# Side-chain swaps in a minibinder against a bacterial polyketide cyclase

The target was a bacterial polyketide cyclase: MKQQRIEIAEEFDAPVHQVFRFFSEHENLKSIFSPAKIRRISDGEPARNGVGSAREMRVPGAPPFVETVTAYQENELIEYRITRGSPLRDHLGVMRFVPIDERRTYFHYVITFEGKVPFVAPVVRHVLEGSIRRGLGKVATRRLWG

The starting minibinder was: MPENLSDYDMAFFLFMFSNADPSRGLERDVERLIRYLERMAREAEDPEDRAAFRLRAGQSRALLEALEARREALEQ

The two are predicted to dock like this:
């Protein structure tokens, strides 16, 4: 089945440490994956939100799945995968952060995955990308950094 | 062996649907899924498999119809 790719590039009017801190906190991601419910279920090492830290993702009517951070570089990179209860195959999420200057951040977010059943993955891509873009717009407009 | 939508997949699909902005592109992708499920039902030799594919095709068609109605209402 064909791999799907979501690729989003945004400039945020906030310092890189604020943007990174916001997205590194697992439960803040409810802002871009609404209305999924998100709960932290484990800590990383050495950083609490770093490698090994995980969140439970709960969608109405379905068993939950778990996303686990697999790479973490302070103010630069967060990479995560679905590690339990996957509704998709070969899911990978990568957030990259680059300071433009002291007050602005370039954010680059790539998600790749395949479907378990033919033609499901494009439906998921349409909906997931739309949800994320709407959520990122709200986060930036409401300036939820902090 | 041809794969079908599980109860899990269907529940996730319904959730994604409830969050979707309607569009003709999304509708076309759902139509492709429906055609796949209907083909699997026609090709299935086992009556239980045939019924299972028909069930998922019907559920997906109901979602498509609801999505189309939502888009048309927004375009009014």
């Amino acid at each position: 089945m064909k791999q799907q790719r979501i690729e989003i590039a945004e400039e945020f009017d906030a310092p890189v440490h604020q943007v990174f801190r916001f997205f590194s906190e697992h439960e803040n991601l409810k802002s871009i994956f609404s209305p999924a419910k998100i709960r932290r279920i484990s800590d990383g090492e050495p950083a609490r939100n770093g490698v090994g830290s995980a969140r439970e993702m709960r969608v109405p009517g379905a068993p939950p799945f778990v996303e686990t951070v697999t790479a973490y570089q302070e103010n630069e990179l967060i990479e995560y995968r679905i590690t339990r209860g996957s509704p998709l195959r070969d899911h990978l999420g990568v957030m990259r952060f680059v300071p433009i200057d002291e007050r602005r951040t370039y954010f680059h977010y790539v998600i790749t995955f395949e479907g378990k059943v033919p033609f499901v993955a494009p439906v998921v891509r349409h909906v997931l990308e739309g949800s994320i873009r709407r959520g990122l717009g709200k986060v930036a407009t409401r300036r939820l950094w902090g | 062996m041809p794969e079908n939508l599980s109860d899990y997949d269907m529940a996730f699909f319904l959730f994604m649907f409830s969050n979707a902005d309607p569009s003709r592109g999304l509708e076309r992708d759902v139509e492709r899924l429906i055609r796949y499920l209907e083909r699997m039902a026609r090709e299935a030799e086992d009556p239980e498999d045939r019924a299972a594919f028909r069930l998922r095709a019907g559920q997906s068609r109901a979602l498509l119809e609801a999505l189309e109605a939502r888009r048309e209402a927004l375009e009014q």

All structures and binding effects described here were computed rather than measured, and they may be mistaken.

## The binder's helices and the target's nonpolar surface

Trial 1 swapped Y to V at position 8 and D to T at position 29 of the binder. The mutant was expected to bind far less avidly than the starting design, which remained the current lead. Binder Y8 had rested against target A62, P63 and P87 and hydrogen-bonded to the backbone of P63 and G85, while binder D29 had only grazed target F119 and V123. The variant could not be placed reliably, and neither swap could be blamed alone.

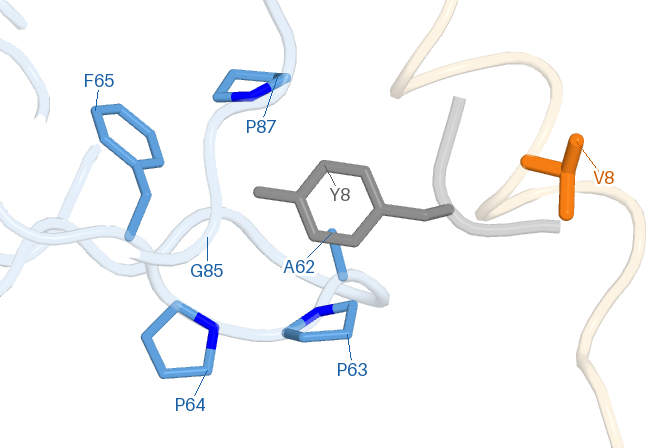
Y to V at position 8, overlaid on the earlier pose, with the old side chain gray, the new one orange, and target residues including A62, P63 and P87 blue. Only one of the repeated predictions is pictured each time, with dashes for its possible hydrogen bonds; the text goes by what most predictions agree on, which may be fewer bonds.

Trial 2, Y to F at position 36, gave a predicted loss of affinity. Binder Y36 had lain against target V117, P118 and F119, and the variant had no dependable pose. Phenylalanine lacks only the hydroxyl, which suggested that the site favored some extra reach or polarity on the ring.

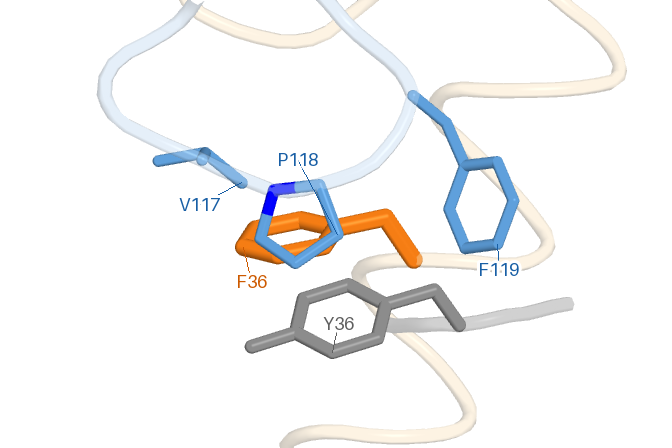
Y to F at position 36, overlaid on the earlier pose beside target V117, P118 and F119.

Trial 3 combined M to L at position 16 with L to Y at position 26, making a far poorer predicted binder than the current lead. Binder M16 had touched target V124 and V127, and binder L26 had touched target V123. No trustworthy pose emerged. A branch in place of flexible methionine, or a bulky ring in place of leucine, may have fitted these valines badly.

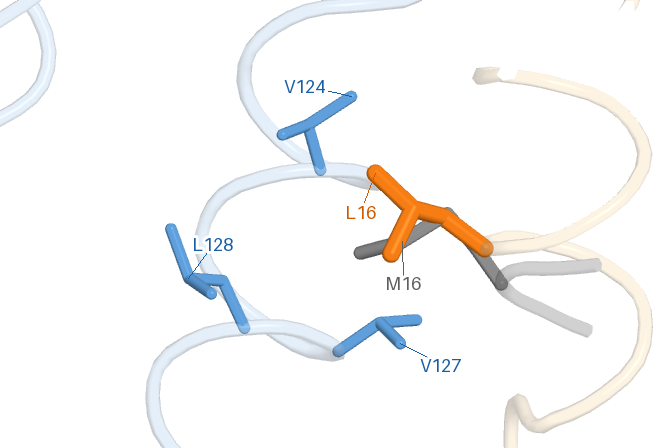
M to L at position 16, with target V124, V127 and L128.

In trial 4, the binder bearing V to M at position 30 was modelled to engage the target far more tightly than the current lead. Binder V30 had made no lasting contact, whereas M30 reached target V123. The longer nonpolar side chain probably covered surface that valine could not. This variant became the current lead.

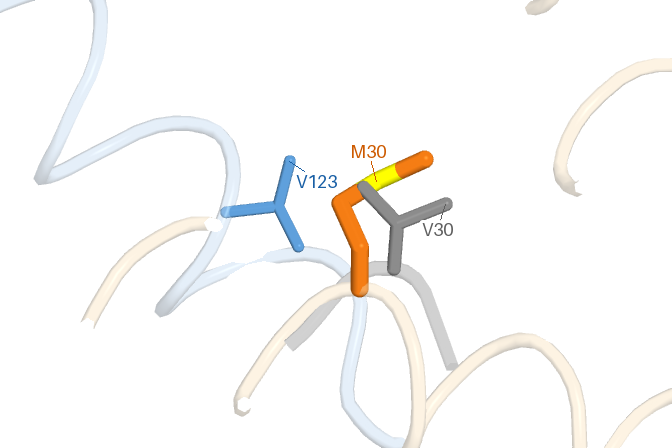
V to M at position 30, with target V123.

## The polar contacts and the patch around target V120

Trial 5 swapped E to R at position 3 and D to T at position 29, and the mutant was expected to bind far less avidly than the current lead. In that lead, binder E3 formed a salt bridge with target R89, while binder D29 sat against target P122 and H126 and hydrogen-bonded to the histidine. The variant's placement was uncertain. Repulsion between arginines or loss of the hydrogen bond could each have contributed.

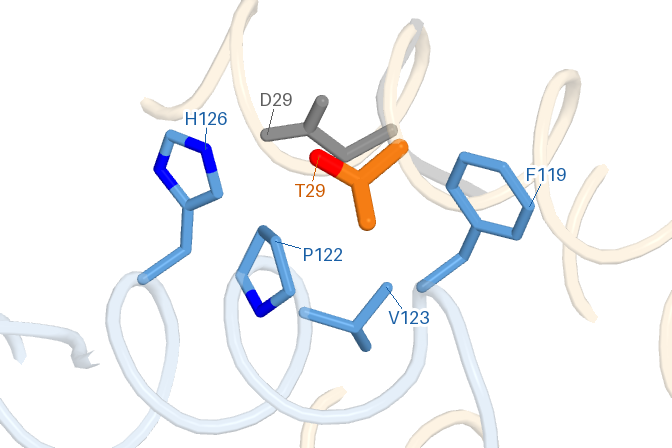
D to T at position 29, overlaid on the earlier pose near target P122, V123 and H126.

Trial 6, E to N at position 3 with F to Y at position 13, brought a large predicted loss of affinity. Neutral N3 gave up the salt bridge to target R89. Binder F13 had touched target V123, whereas Y13 met V120 and V124 and hydrogen-bonded to the backbone of P87 and K116. Binder D9 gained contact with target K116, but binder M16, N19 and D29 lost contacts with target L128, R134 and H126, respectively. The new hydrogen bonds apparently did not repay these losses.

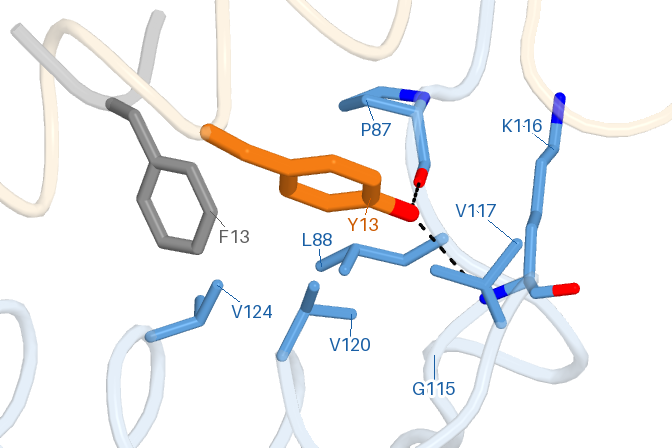
F to Y at position 13, with target P87, K116, V120 and V124.

In trial 7, F to L at position 13 made a binder predicted to be about equivalent to the current lead. The side chain's contact moved from target V123 to V120, seemingly an even trade between nonpolar partners. The lead kept F13.

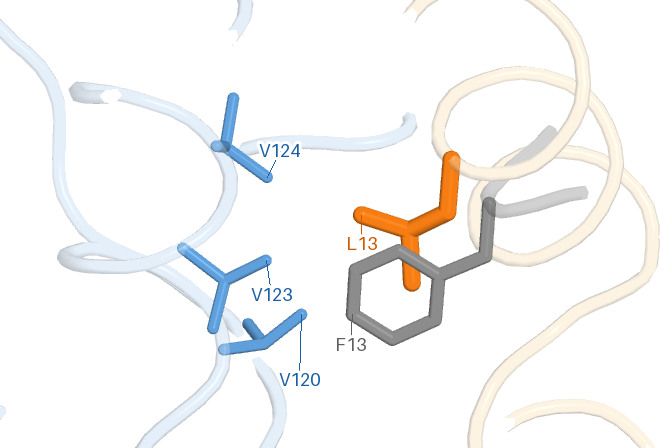
F to L at position 13, with target V120, V123 and V124.

## The second helix against target F119 to H126

In trial 8, the binder bearing D to L at position 29 was modelled to engage the target far less tightly than the current lead. No reliable pose was found. Leucine is similar to aspartate in shape but cannot accept a side-chain hydrogen bond from target H126, so this lone swap suggested that the carboxylate mattered.

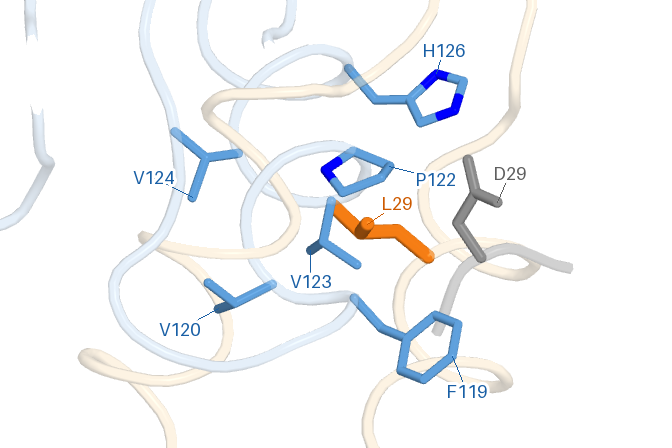
D to L at position 29, overlaid on the earlier pose near target P122, V123 and H126.

Trial 9 swapped L to S at position 33, and the mutant was expected to bind far less avidly than the current lead. Binder L33 had nestled against target F119 and V120. The variant could not be positioned with confidence, and small, polar serine was probably a poor cover for that greasy patch.

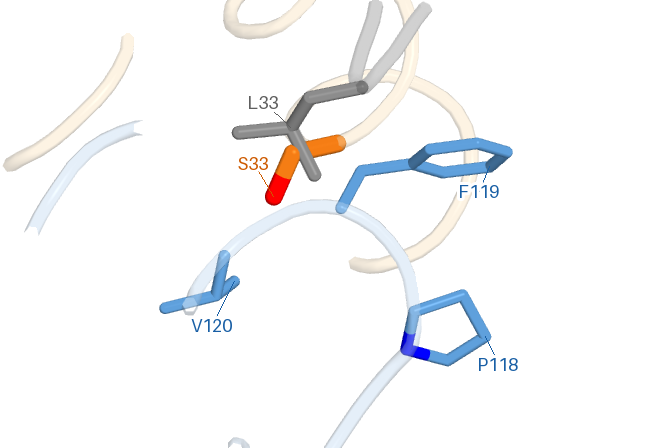
L to S at position 33, with target P118, F119 and V120.

Trial 10, D to L at position 29 with R to M at position 32, produced a large drop in predicted affinity. It removed the hydrogen-bond partner of target H126 along with binder R32, which had leaned on target F119, and left the pose unresolved. Methionine did not rescue the swap at position 29, though its own effect remained unknown.

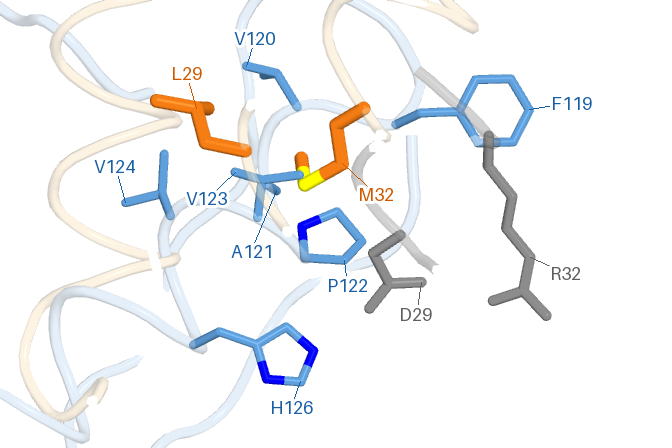
D to L at position 29 and R to M at position 32, overlaid on the earlier pose near target F119, P122 and H126.

In trial 11, L to I at position 33 made a far poorer predicted binder than the current lead. There was no convincing pose to compare with leucine's fit against target F119 and V120. Isoleucine is just as large and nonpolar but branches closer to the backbone. Taken with the serine result, this implied a need for leucine's shape as well as its hydrophobicity.

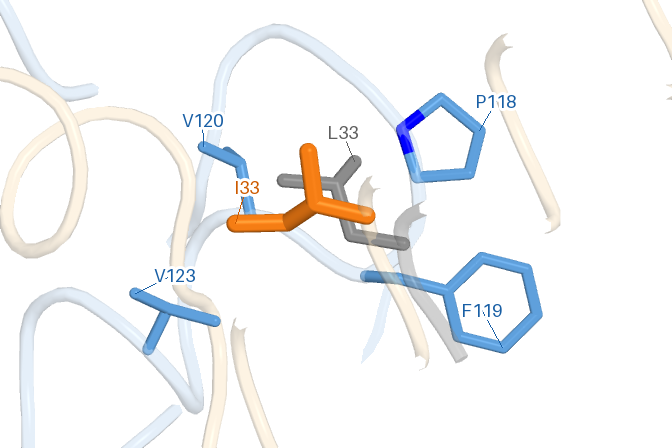
L to I at position 33, with target F119, V120 and V123.

## The first helix and the target's loops

In trial 12, the binder bearing Y to S at position 8 and L to R at position 14 was modelled to engage the target more tightly than the current lead. Binder Y8 had lain against target P63 and P87, while S8 only brushed P63. Neither residue at position 14 made a lasting contact with the target. The contacts did not explain the gain, and both swaps passed into the current lead.

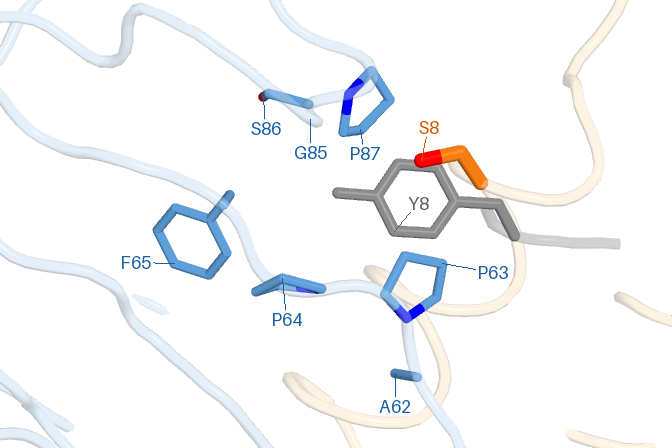
Y to S at position 8, with target A62, P63 and P87.

Trial 13 swapped D to M at position 9 and M to V at position 16, and the mutant was expected to bind far less avidly than the current lead. Binder D9 had formed a salt bridge with target K116, whereas M9 merely skimmed P87 and V120. The shorter V16 kept target V127 but lost L128, and binder Y36 lost target V117. Lost charge pairing, shorter reach or both may have been responsible.

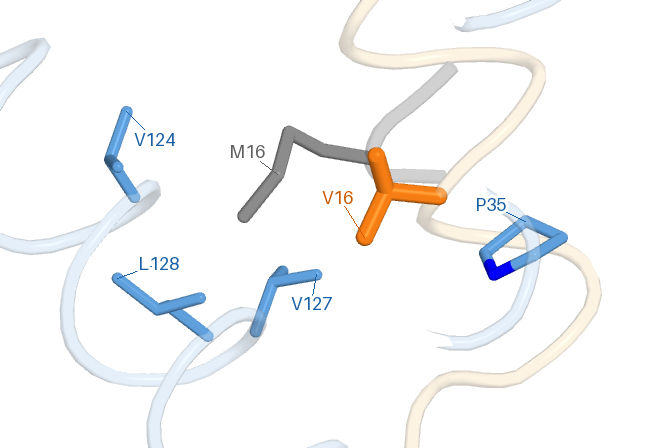
M to V at position 16, with target V124, V127 and L128.

Trial 14, E to L at position 3 with Y to Q at position 36, led to a large predicted loss of affinity. The variant had no dependable pose. Leucine could not pair with target R89, and glutamine offered no ring to target V117, P118 and F119, so either swap was a plausible cause.

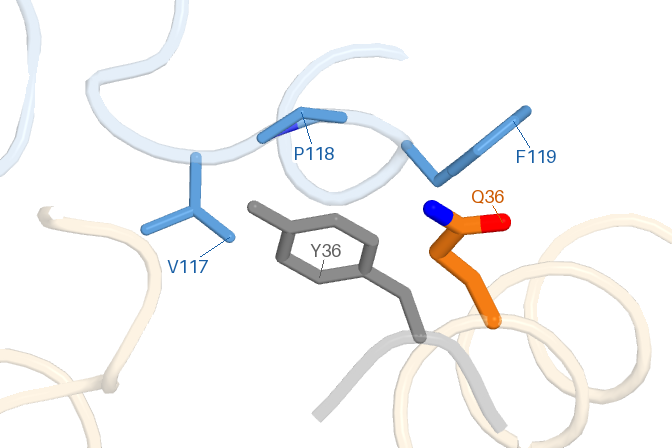
Y to Q at position 36, with target V117, P118 and F119.

## Along the target helix from V120 to R134

Trial 15 repeated F to L at position 13, which made a better predicted binder than the current lead. Both side chains touched target V120, so the contacts offered no clear reason. The same swap had been neutral before positions 8 and 14 changed, suggesting that its value depended on its neighbors. L13 was carried forward.

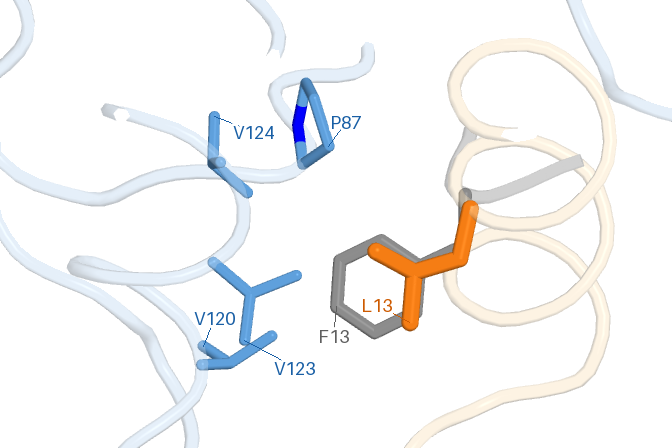
F to L at position 13, with target P87, V120, V123 and V124.

In trial 16, the binder bearing N to I at position 19 and Y to W at position 36 was modelled to engage the target more tightly than the current lead. Binder I19 kept the backbone hydrogen bond to target R134, added another to S131, and settled against F33, V127 and S131. Binder W36 covered target V117, P118 and F119, as tyrosine had.

Elsewhere, binder D9 gained contact with target P87 and K116, including a salt bridge to the lysine. Binder A11 lost target G61 and A62, and binder F15 lost target P35. The new nonpolar packing at position 19 may have helped, but neither swap was tested alone. Both entered the current lead.

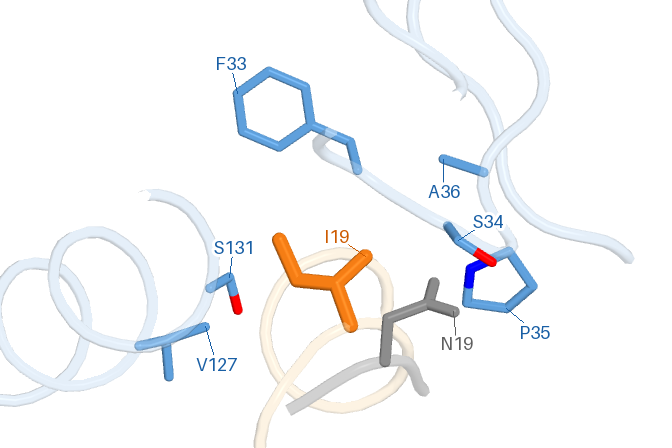
N to I at position 19, with the old binder overlaid on the new pose near target F33, V127 and S131.

Trial 17 swapped D to N at position 29 and L to W at position 33, and the mutant was expected to bind far less avidly than the current lead. It could not be placed reliably. Asparagine removed the charge beside target H126, and tryptophan may have been too bulky for leucine's place against target F119 and V120. Both readings agreed with the earlier swaps at these positions.

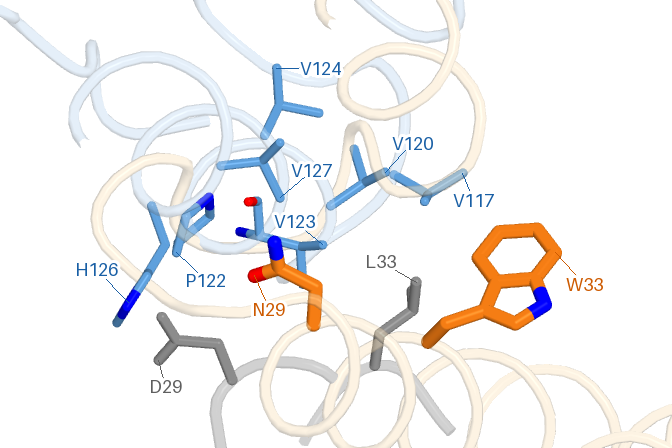
L to W at position 33 and D to N at position 29, overlaid on the earlier pose near target V120, V123 and H126.

## The whole interface

The best design came from trial 16 and was predicted to bind far better than the start, from which it differed by S8, L13, R14, I19, M30 and W36. Its sequence was: MPENLSDSDMAFLRFMFSIADPSRGLERDMERLIRWLERMAREAEDPEDRAAFRLRAGQSRALLEALEARREALEQ

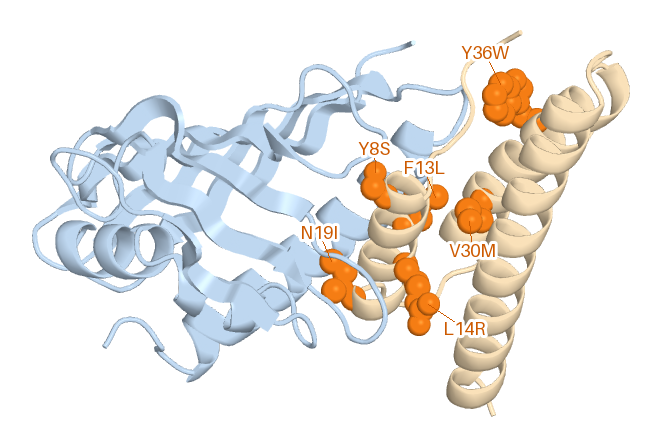
The whole final complex, with the target pale blue, the binder pale orange and the side chains that differ from the start as orange spheres.

The predictions favored a nonpolar binder face along target V117 to L128, supplied by L13, M16, F17, I19, L26, M30, L33 and W36. Single swaps supported a long side chain such as methionine at position 30, leucine at 33 and, in the later lead, leucine at 13. Position 36 accepted tyrosine or tryptophan, while the evidence for methionine at 16 and isoleucine at 19 came only from paired swaps. Binder F12 and F15, never varied, extended the face toward target V59, F65 and P87.

Around that face, the predictions favored acidic binder residues: E3 near target R89 and K116, D9 near K116 and, with the most direct support, D29 beside H126. They disfavored leucine at position 29, serine or isoleucine at 33, and phenylalanine at 36. Every variant that replaced binder E3, D9, M16, D29 or L33 was predicted to bind far more weakly, although the changes at positions 3, 9 and 16 always came with another swap.